Engineer: The target is the molybdopterin synthase sulfur carrier subunit from Chloroflexota: MKVLLFATLKERAGAPRIDVRLDGATTVAAFRALVAAQHPTLGPLLPQALVAVNQEFAFEEDAISPTDEVAIFPPVSGG

The starting antibody Fv is: VH: EVKLVESGPELKKPGETVKISCKASGFTDTLYLMNWVKQAPGKGLKWMGWILSGSGATTYADDFKGRFAFSLETSASTAYLQINNLKNEDTATYFCARTGLRREKSDYWGQGTTLTVSS VL: DIVMTQAPATLSVTPGDRVSLSCRASQSVSYHLYWYQQKSHESPRLLLKYISTLVSGIPSRFSGSGSGSDFTLTINSVEPEDVGMYYCQNYRLLSSTFGGGTKLEIK

Folding the sequences together gives this model.
Amino acid sequence: MKVLLFATLKERAGAPRIDVRLDGATTVAAFRALVAAQHPTLGPLLPQALVAVNQEFAFEEDAISPTDEVAIFPPVSGG
Amino acid sequence: EVKLVESGPELKKPGETVKISCKASGFTDTLYLMNWVKQAPGKGLKWMGWILSGSGATTYADDFKGRFAFSLETSASTAYLQINNLKNEDTATYFCARTGLRREKSDYWGQGTTLTVSS
Amino acid sequence: DIVMTQAPATLSVTPGDRVSLSCRASQSVSYHLYWYQQKSHESPRLLLKYISTLVSGIPSRFSGSGSGSDFTLTINSVEPEDVGMYYCQNYRLLSSTFGGGTKLEIK
Repeated sequence: MKVLLFATLKERAGAPRIDVRLDGATTVAAFRALVAAQHPTLGPLLPQALVAVNQEFAFEEDAISPTDEVAIFPPVSGG
Repeated sequence: EVKLVESGPELKKPGETVKISCKASGFTDTLYLMNWVKQAPGKGLKWMGWILSGSGATTYADDFKGRFAFSLETSASTAYLQINNLKNEDTATYFCARTGLRREKSDYWGQGTTLTVSS
Repeated sequence: DIVMTQAPATLSVTPGDRVSLSCRASQSVSYHLYWYQQKSHESPRLLLKYISTLVSGIPSRFSGSGSGSDFTLTINSVEPEDVGMYYCQNYRLLSSTFGGGTKLEIK
């Protein structure tokens, strides 16, 4: 699936989009770990990043399916 | 009480620049979107885009790419809308609207800033 | 871009009437649909989020329904204080469109 990246995440990846292999539904929390494993350069930012699923910011327990639209924004620094 | 207070009315000439402020008070969450909304006299609401708290990531609606810039001053709890190279069609009331990021989303609106651009 | 079309443009009613305001999207917006009220010389106020979820502090006479691309705001028994403009909004993360509005007025 394609994942949109913004700001410093996009800069670290060197692209506005990355591919993430997802075999079935998961949670936002587990998806962070999956993205970190497949794209290690993003790993330091992912624990605190904001994840949006299907046009809305999502909670950690929310589901992600392989057909969903996912965007990731860098963490809030300093508040 | 939570509230958003915008800067006062502006009277400008074409080609000038304006910077409208939106000061937040009483909010406890740190994760939000600050939206800007234009309402020309006698017209409906037009979404301009948002700025994300903390990171400063922005999105602009197509009609507002170029001359329009959103910014945040976190230490002052204040969002800004800057409009460069003002045109007569920029005459409107500009609202800031704060949207929380959680599903418990609530919207809070500033009182609006009236901008008049005339020759 | 998604076009949001509201009808009617103006609705003249008597207090106590049950009224329905239409909002149609040019393509499916799923559940990303919001309703606002704007009284004269005031800021907009959010009435309903996600089609039908009533915002805290909004009177229960307001309700929302619909799905996909066709949506309705219903005021079960109009009160004089309900006079104003009503806007639907599609709000997506990277784009948003308001409808043109419906003016509600008392006969």

Where do they meet?

Analyst: At a hydrophobic patch formed by the target's Phe6, Leu50, Phe57, Phe59 and Phe73, beside polar Gln55 and Glu56. H: and L: mark the heavy and light chains, each numbered sequentially; unprefixed residues are the target's. Every structure and outcome here is a computed prediction, with no assay behind it.

Engineer: H:Leu101, in CDR-H3, rests against Phe57. What does H:Leu101Ile do?

Analyst: It is predicted to improve binding, so this candidate becomes the parent. Isoleucine keeps Phe57, H:Arg102 gains contacts with Phe57 and Ala58's backbone, and L:Leu94's backbone hydrogen-bonds to Gln55. Branching nearer the backbone may steady the loop.

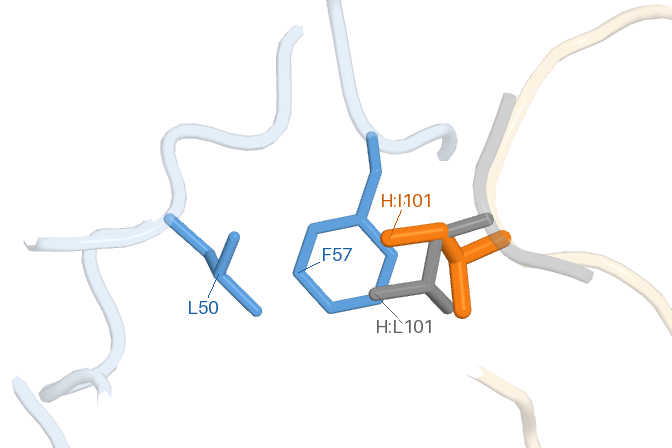
H:Leu101Ile near Leu50 and Phe57, with the old side chain gray, the new one orange and target residues blue. Throughout, dashed lines are the polar contacts of just the one model drawn; a bond that most other predictions lack is treated as absent in the text.

Engineer: What about H:Ala57Val in CDR-H2 with L:Tyr31His in CDR-L1? The old residues graze Phe73 and Glu56, respectively.

Analyst: A predicted gain, and both carry forward. Valine packs against Phe6 and Phe73, while histidine still only grazes Glu56. H:Trp50 loses Phe73, and H:Arg102 loses its new contacts. Added hydrophobic packing is a plausible cause, but neither mutation is isolated.

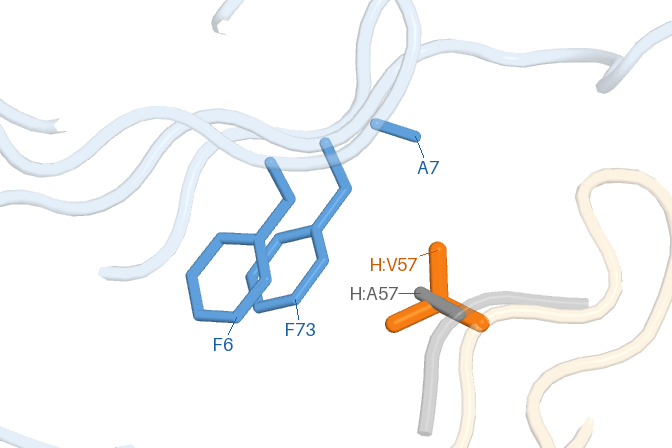
H:Ala57Val with Phe6, Ala7 and Phe73.

Engineer: L:Tyr50, in CDR-L2, packs against Glu56 and hydrogen-bonds to it. How does L:Tyr50Val fare?

Analyst: Predicted binding is about the same, so the parent stays. Valine makes no lasting contact, but L:His31 picks up a hydrogen bond to Glu56, perhaps compensating.

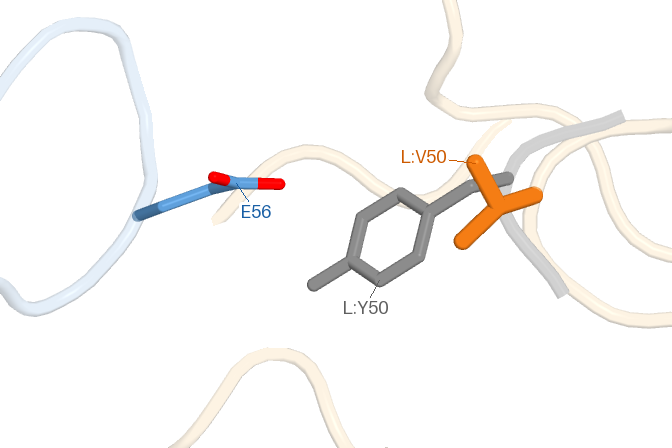
L:Tyr50Val beside Glu56.

Engineer: And L:Tyr50Asp at that same Glu56 contact?

Analyst: Again no clear predicted change, and tyrosine stays. Aspartate puts negative charge near Glu56, and H:Arg103 loses a salt bridge to Asp62, while L:His31 again bonds to Glu56. The position seems tolerant.

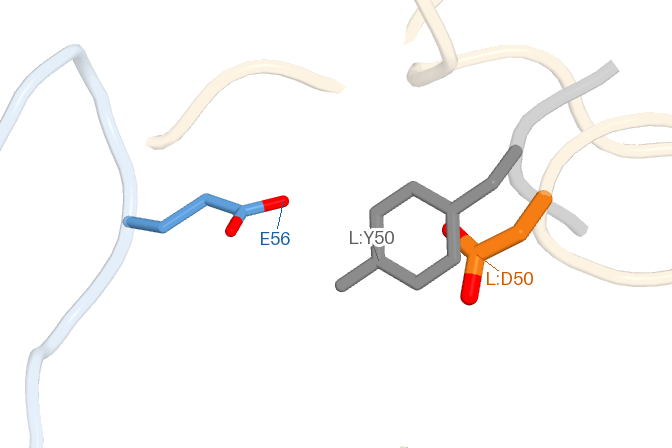
L:Tyr50Asp beside Glu56.

Engineer: Consider H:Ser55Asn with L:His32Tyr. The serine touches Pro74 and Val76; the histidine packs on Gln55 and Glu56, hydrogen-bonding to Glu56 and Asn54's backbone.

Analyst: The pair is expected to hurt and is dropped. Asparagine keeps Val76 and bonds to Pro74's backbone. Tyrosine keeps everything except the Glu56 hydrogen bond, and H:Leu52 loses Leu50. Either loss could matter.

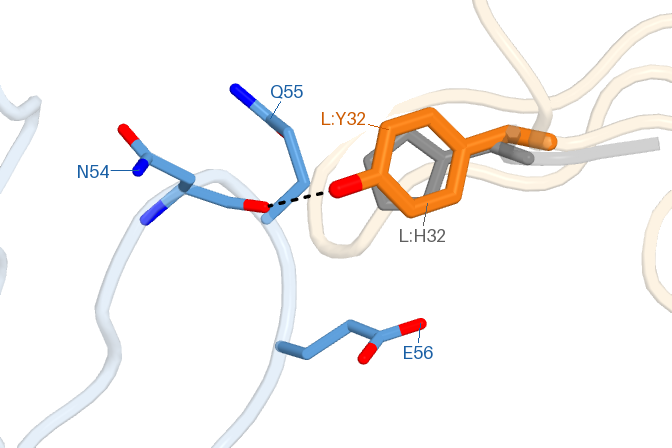
L:His32Tyr with Asn54, Gln55 and Glu56.

Engineer: L:Arg92, in CDR-L3, lies against Gln55. What happens with L:Arg92Met?

Analyst: The modelled interface improves, giving a new parent. Methionine keeps Gln55, H:Trp50 regains Phe73, and L:Leu93 reaches Ala52. An uncharged side chain may let the loop settle closer.

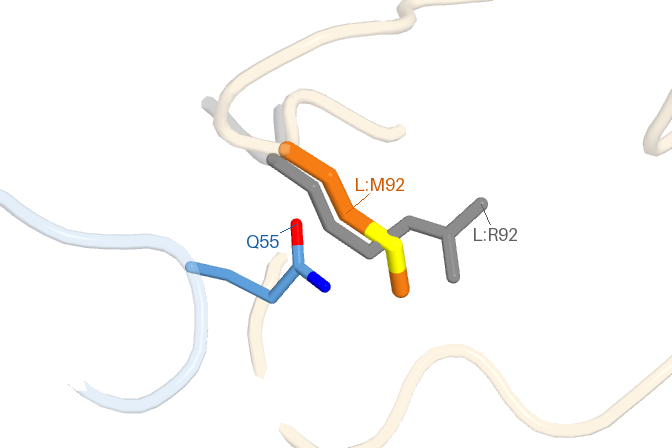
L:Arg92Met against Gln55.

Engineer: H:Arg102 packs on Phe59. What about H:Arg102Thr?

Analyst: It is predicted to strengthen binding and joins the parent. Threonine only brushes Phe59, and H:Leu52 loses Phe57, so the contacts don't explain the gain.

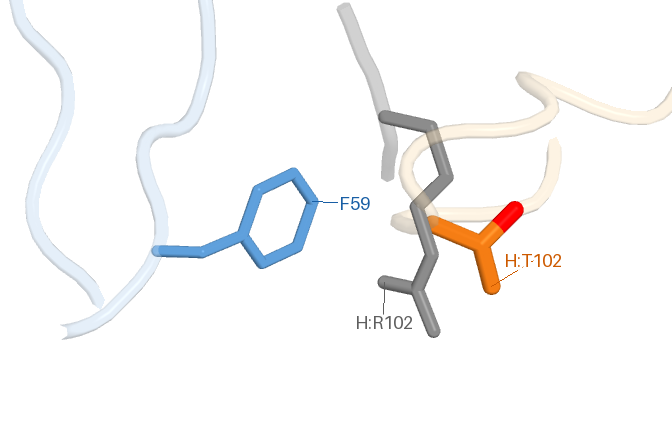
H:Arg102Thr near Phe59.

Engineer: Back at the Phe57 contact, what does H:Ile101Phe do?

Analyst: It brings a large predicted loss, so isoleucine stays. The ring still packs on Phe57, and H:Leu52 regains that residue. The contacts offer no explanation, though the ring may be too bulky.

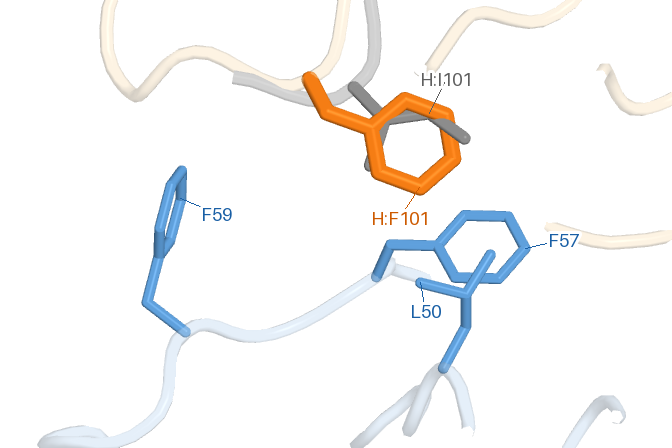
H:Ile101Phe among Leu50, Phe57 and Phe59.

Engineer: H:Arg103 packs on Phe59 and forms salt bridges with Glu61 and Asp62. And H:Arg103Gly?

Analyst: The modelled interface deteriorates sharply, and arginine is retained. Glycine hardly reaches Phe59 and forms no salt bridges. Arginine probably serves twice, laying its long side chain against the ring and offering its charge to the acids.

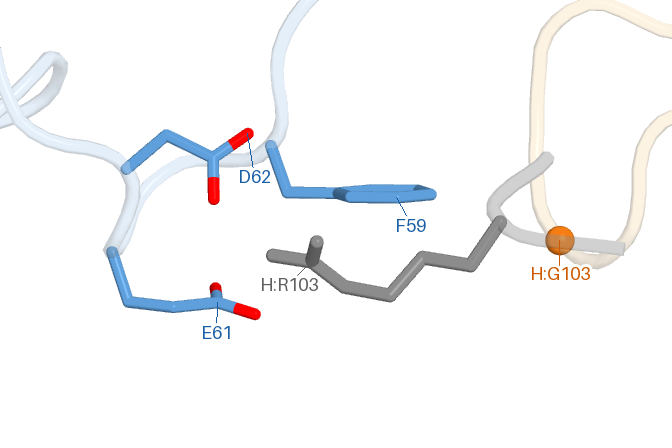
H:Arg103Gly with Phe59, Glu61 and Asp62.

Engineer: Take H:Leu52Phe with L:Leu93Phe. H:Leu52 touches Leu50 and Phe73. L:Leu93 packs on Ala52, Gln55, Phe57 and Phe73, and its backbone hydrogen-bonds with Gln55, including to that residue's backbone.

Analyst: Together they are predicted to weaken binding greatly and are discarded. No reliable bound arrangement emerges, so crowding around Phe73 is only a guess.

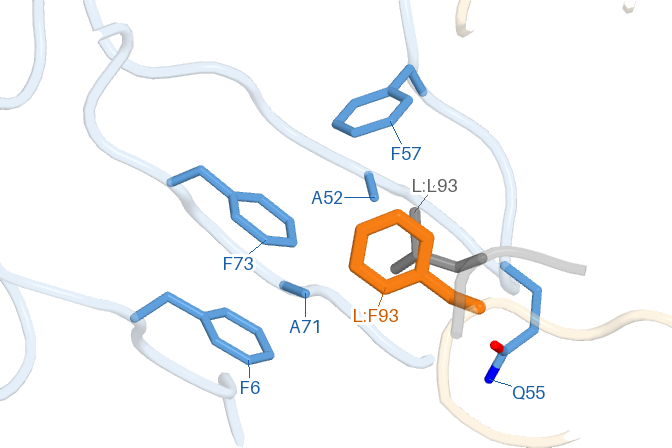
L:Leu93Phe with Phe6, Ala52, Gln55, Phe57, Ala71 and Phe73.

Engineer: What about L:Leu93Phe alone, in that same pocket?

Analyst: It too is expected to hurt badly, so leucine stays. The ring reaches Ala71 but loses Phe57, and of the hydrogen bonding to Gln55 only the backbone pairing survives. This mutation suffices for a large predicted loss, probably because the pocket suits leucine's shape.

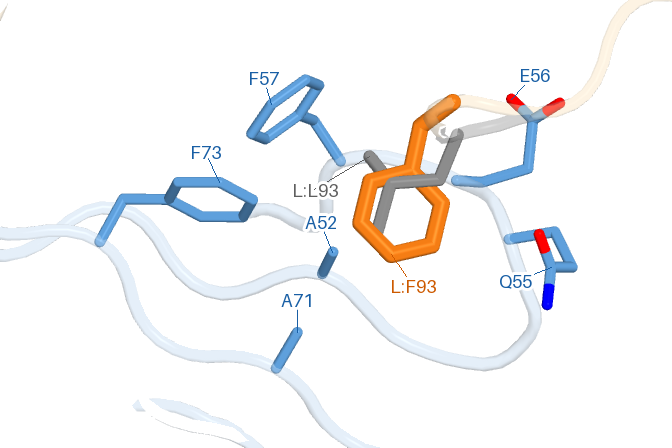
L:Leu93Phe with Ala52, Gln55, Glu56, Phe57, Ala71 and Phe73.

Engineer: How about H:Thr102Ile with H:Arg103His? Threonine brushes Phe59, while arginine contacts Phe59, Glu61 and Asp62.

Analyst: They are predicted to impair binding severely, and the parent stands. Isoleucine packs on Phe59, but histidine, shorter and mostly neutral, just skims it and forms no salt bridges. That echoes the glycine candidate, although isoleucine's share is unknown.

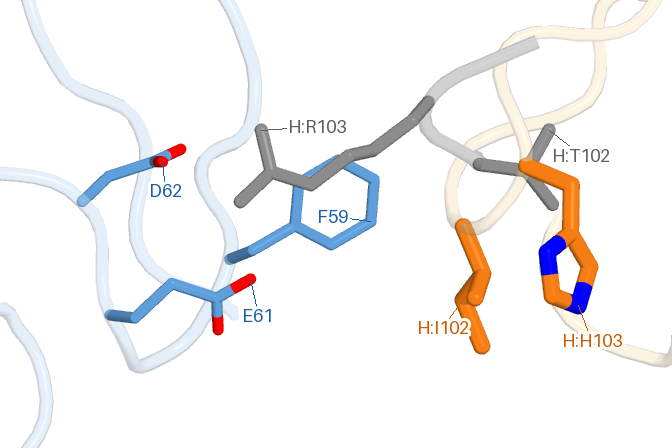
H:Thr102Ile and H:Arg103His with Phe59, Glu61 and Asp62.

Engineer: And H:Leu52Glu with L:Leu93Lys, replacing the leucines that flank Phe73?

Analyst: A large predicted loss, so neither is kept. The candidate has no trustworthy pose. Burying charges against a hydrophobic patch is usually costly, which may apply to either mutation.

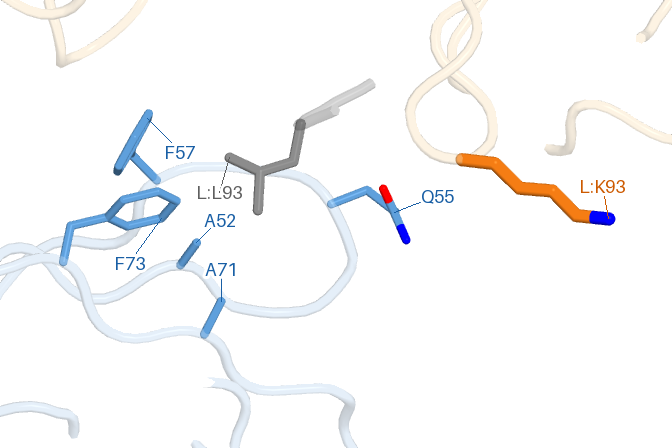
L:Leu93Lys, overlaid on the parent's pose, with Ala52, Gln55, Phe57, Ala71 and Phe73.

Engineer: What does H:Leu52Met do at the Leu50 and Phe73 contact?

Analyst: Predicted binding holds roughly level, and the parent is unchanged. Methionine keeps those contacts and adds Phe57. A flexible hydrophobic side chain apparently fits about as well as leucine.

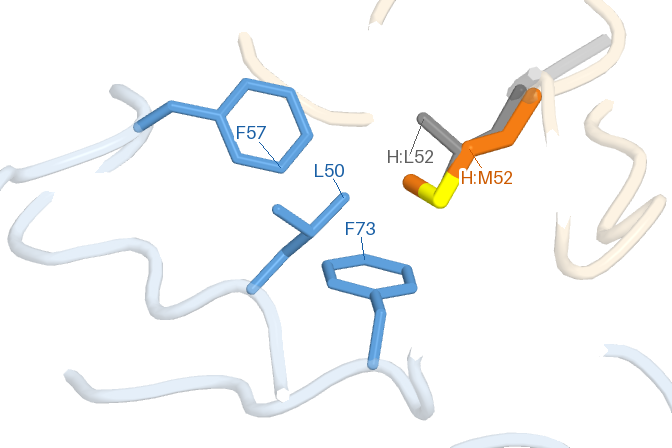
H:Leu52Met with Leu50, Phe57 and Phe73.

Engineer: H:Trp50 packs on Phe73, as does L:Leu93 in its pocket by Gln55. What about H:Trp50Tyr with L:Leu93Tyr?

Analyst: The modelled interface deteriorates greatly, and both are dropped. H:Tyr50 scarcely meets Phe73. L:Tyr93 adds Phe6 and Ala71 but keeps only the backbone pairing among its hydrogen bonds to Gln55, and H:Val57 loses Phe6. As with phenylalanine, the ring may be too large, though the tryptophan's loss could contribute.

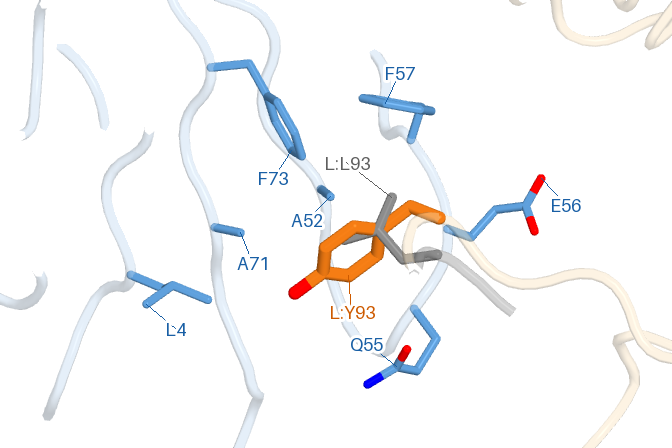
L:Leu93Tyr with Leu4, Ala52, Gln55, Glu56, Phe57, Ala71 and Phe73.

Engineer: Suppose H:Leu52Tyr, at Leu50 and Phe73, comes with H:Arg103Lys, at Phe59, Glu61 and Asp62?

Analyst: That is expected to hurt greatly and is set aside. With no dependable pose, the cause is unclear. Tyrosine adds bulk, and lysine keeps the charge but lacks arginine's flat, hydrogen-bonding head.

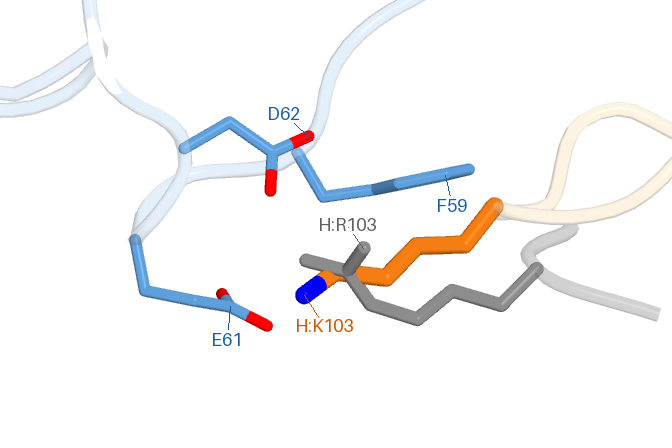
H:Arg103Lys, overlaid on the parent's pose, with Phe59, Glu61 and Asp62.

Engineer: H:Lys105 grazes Glu56, and L:Leu94 packs on Phe6. How do H:Lys105Gln and L:Leu94Val fare together?

Analyst: They are predicted to weaken binding sharply, so the parent remains. Glutamine has no stable contact, and valine leaves Phe6 and merely brushes Gln55, though L:His31 bonds to Glu56. Shorter hydrophobic reach or lost charge near Glu56 could be responsible.

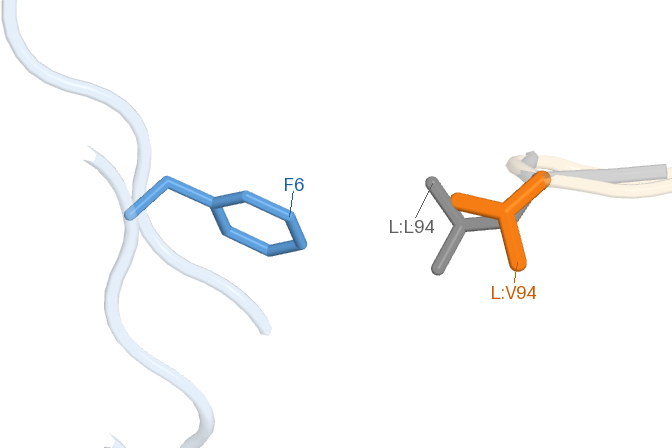
L:Leu94Val near Phe6.

Engineer: Which design is best overall?

Analyst: The parent carrying H:Ala57Val, H:Leu101Ile, H:Arg102Thr, L:Tyr31His and L:Arg92Met. Its interface is confidently modelled, and it is predicted to bind far better than the start.

Its sequence is: VH: EVKLVESGPELKKPGETVKISCKASGFTDTLYLMNWVKQAPGKGLKWMGWILSGSGVTTYADDFKGRFAFSLETSASTAYLQINNLKNEDTATYFCARTGITREKSDYWGQGTTLTVSS VL: DIVMTQAPATLSVTPGDRVSLSCRASQSVSHHLYWYQQKSHESPRLLLKYISTLVSGIPSRFSGSGSGSDFTLTINSVEPEDVGMYYCQNYMLLSSTFGGGTKLEIK

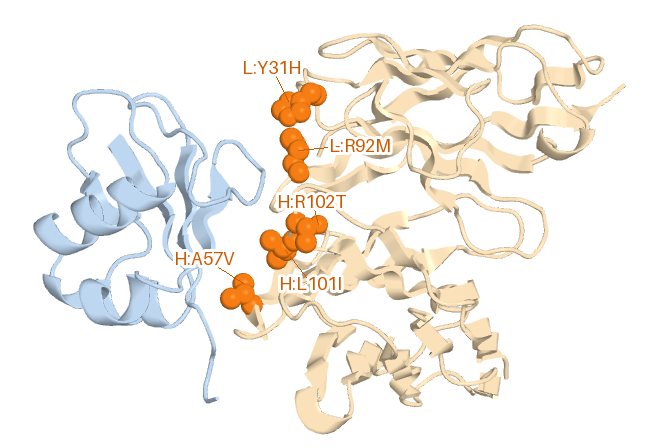
The final complex, with the target pale blue, the binder pale orange and side chains that differ from the start as orange spheres.

Engineer: So what does this target want from a binder?

Analyst: The predictions favor mostly aliphatic side chains against its aromatic patch: L:Leu93 between Phe57 and Phe73 with its backbone bonded to Gln55, H:Ile101 on Phe57, and leucine or methionine at H:52. H:Trp50, H:Val57 and L:Leu94 complete the packing on Phe73 and Phe6, though their separate contributions are unresolved.

At the edge, they favor H:Arg103 spanning Phe59, Glu61 and Asp62, and uncharged L:Met92 and H:Thr102 over arginines. L:His32 at Glu56 is tentatively worth keeping, while L:50 tolerates change.

They argue against aromatic rings at L:93 or H:101, against shortening H:Arg103 and, from a paired mutation only, against charges in the hydrophobic core. Extra contacts alone do not ensure a predicted gain.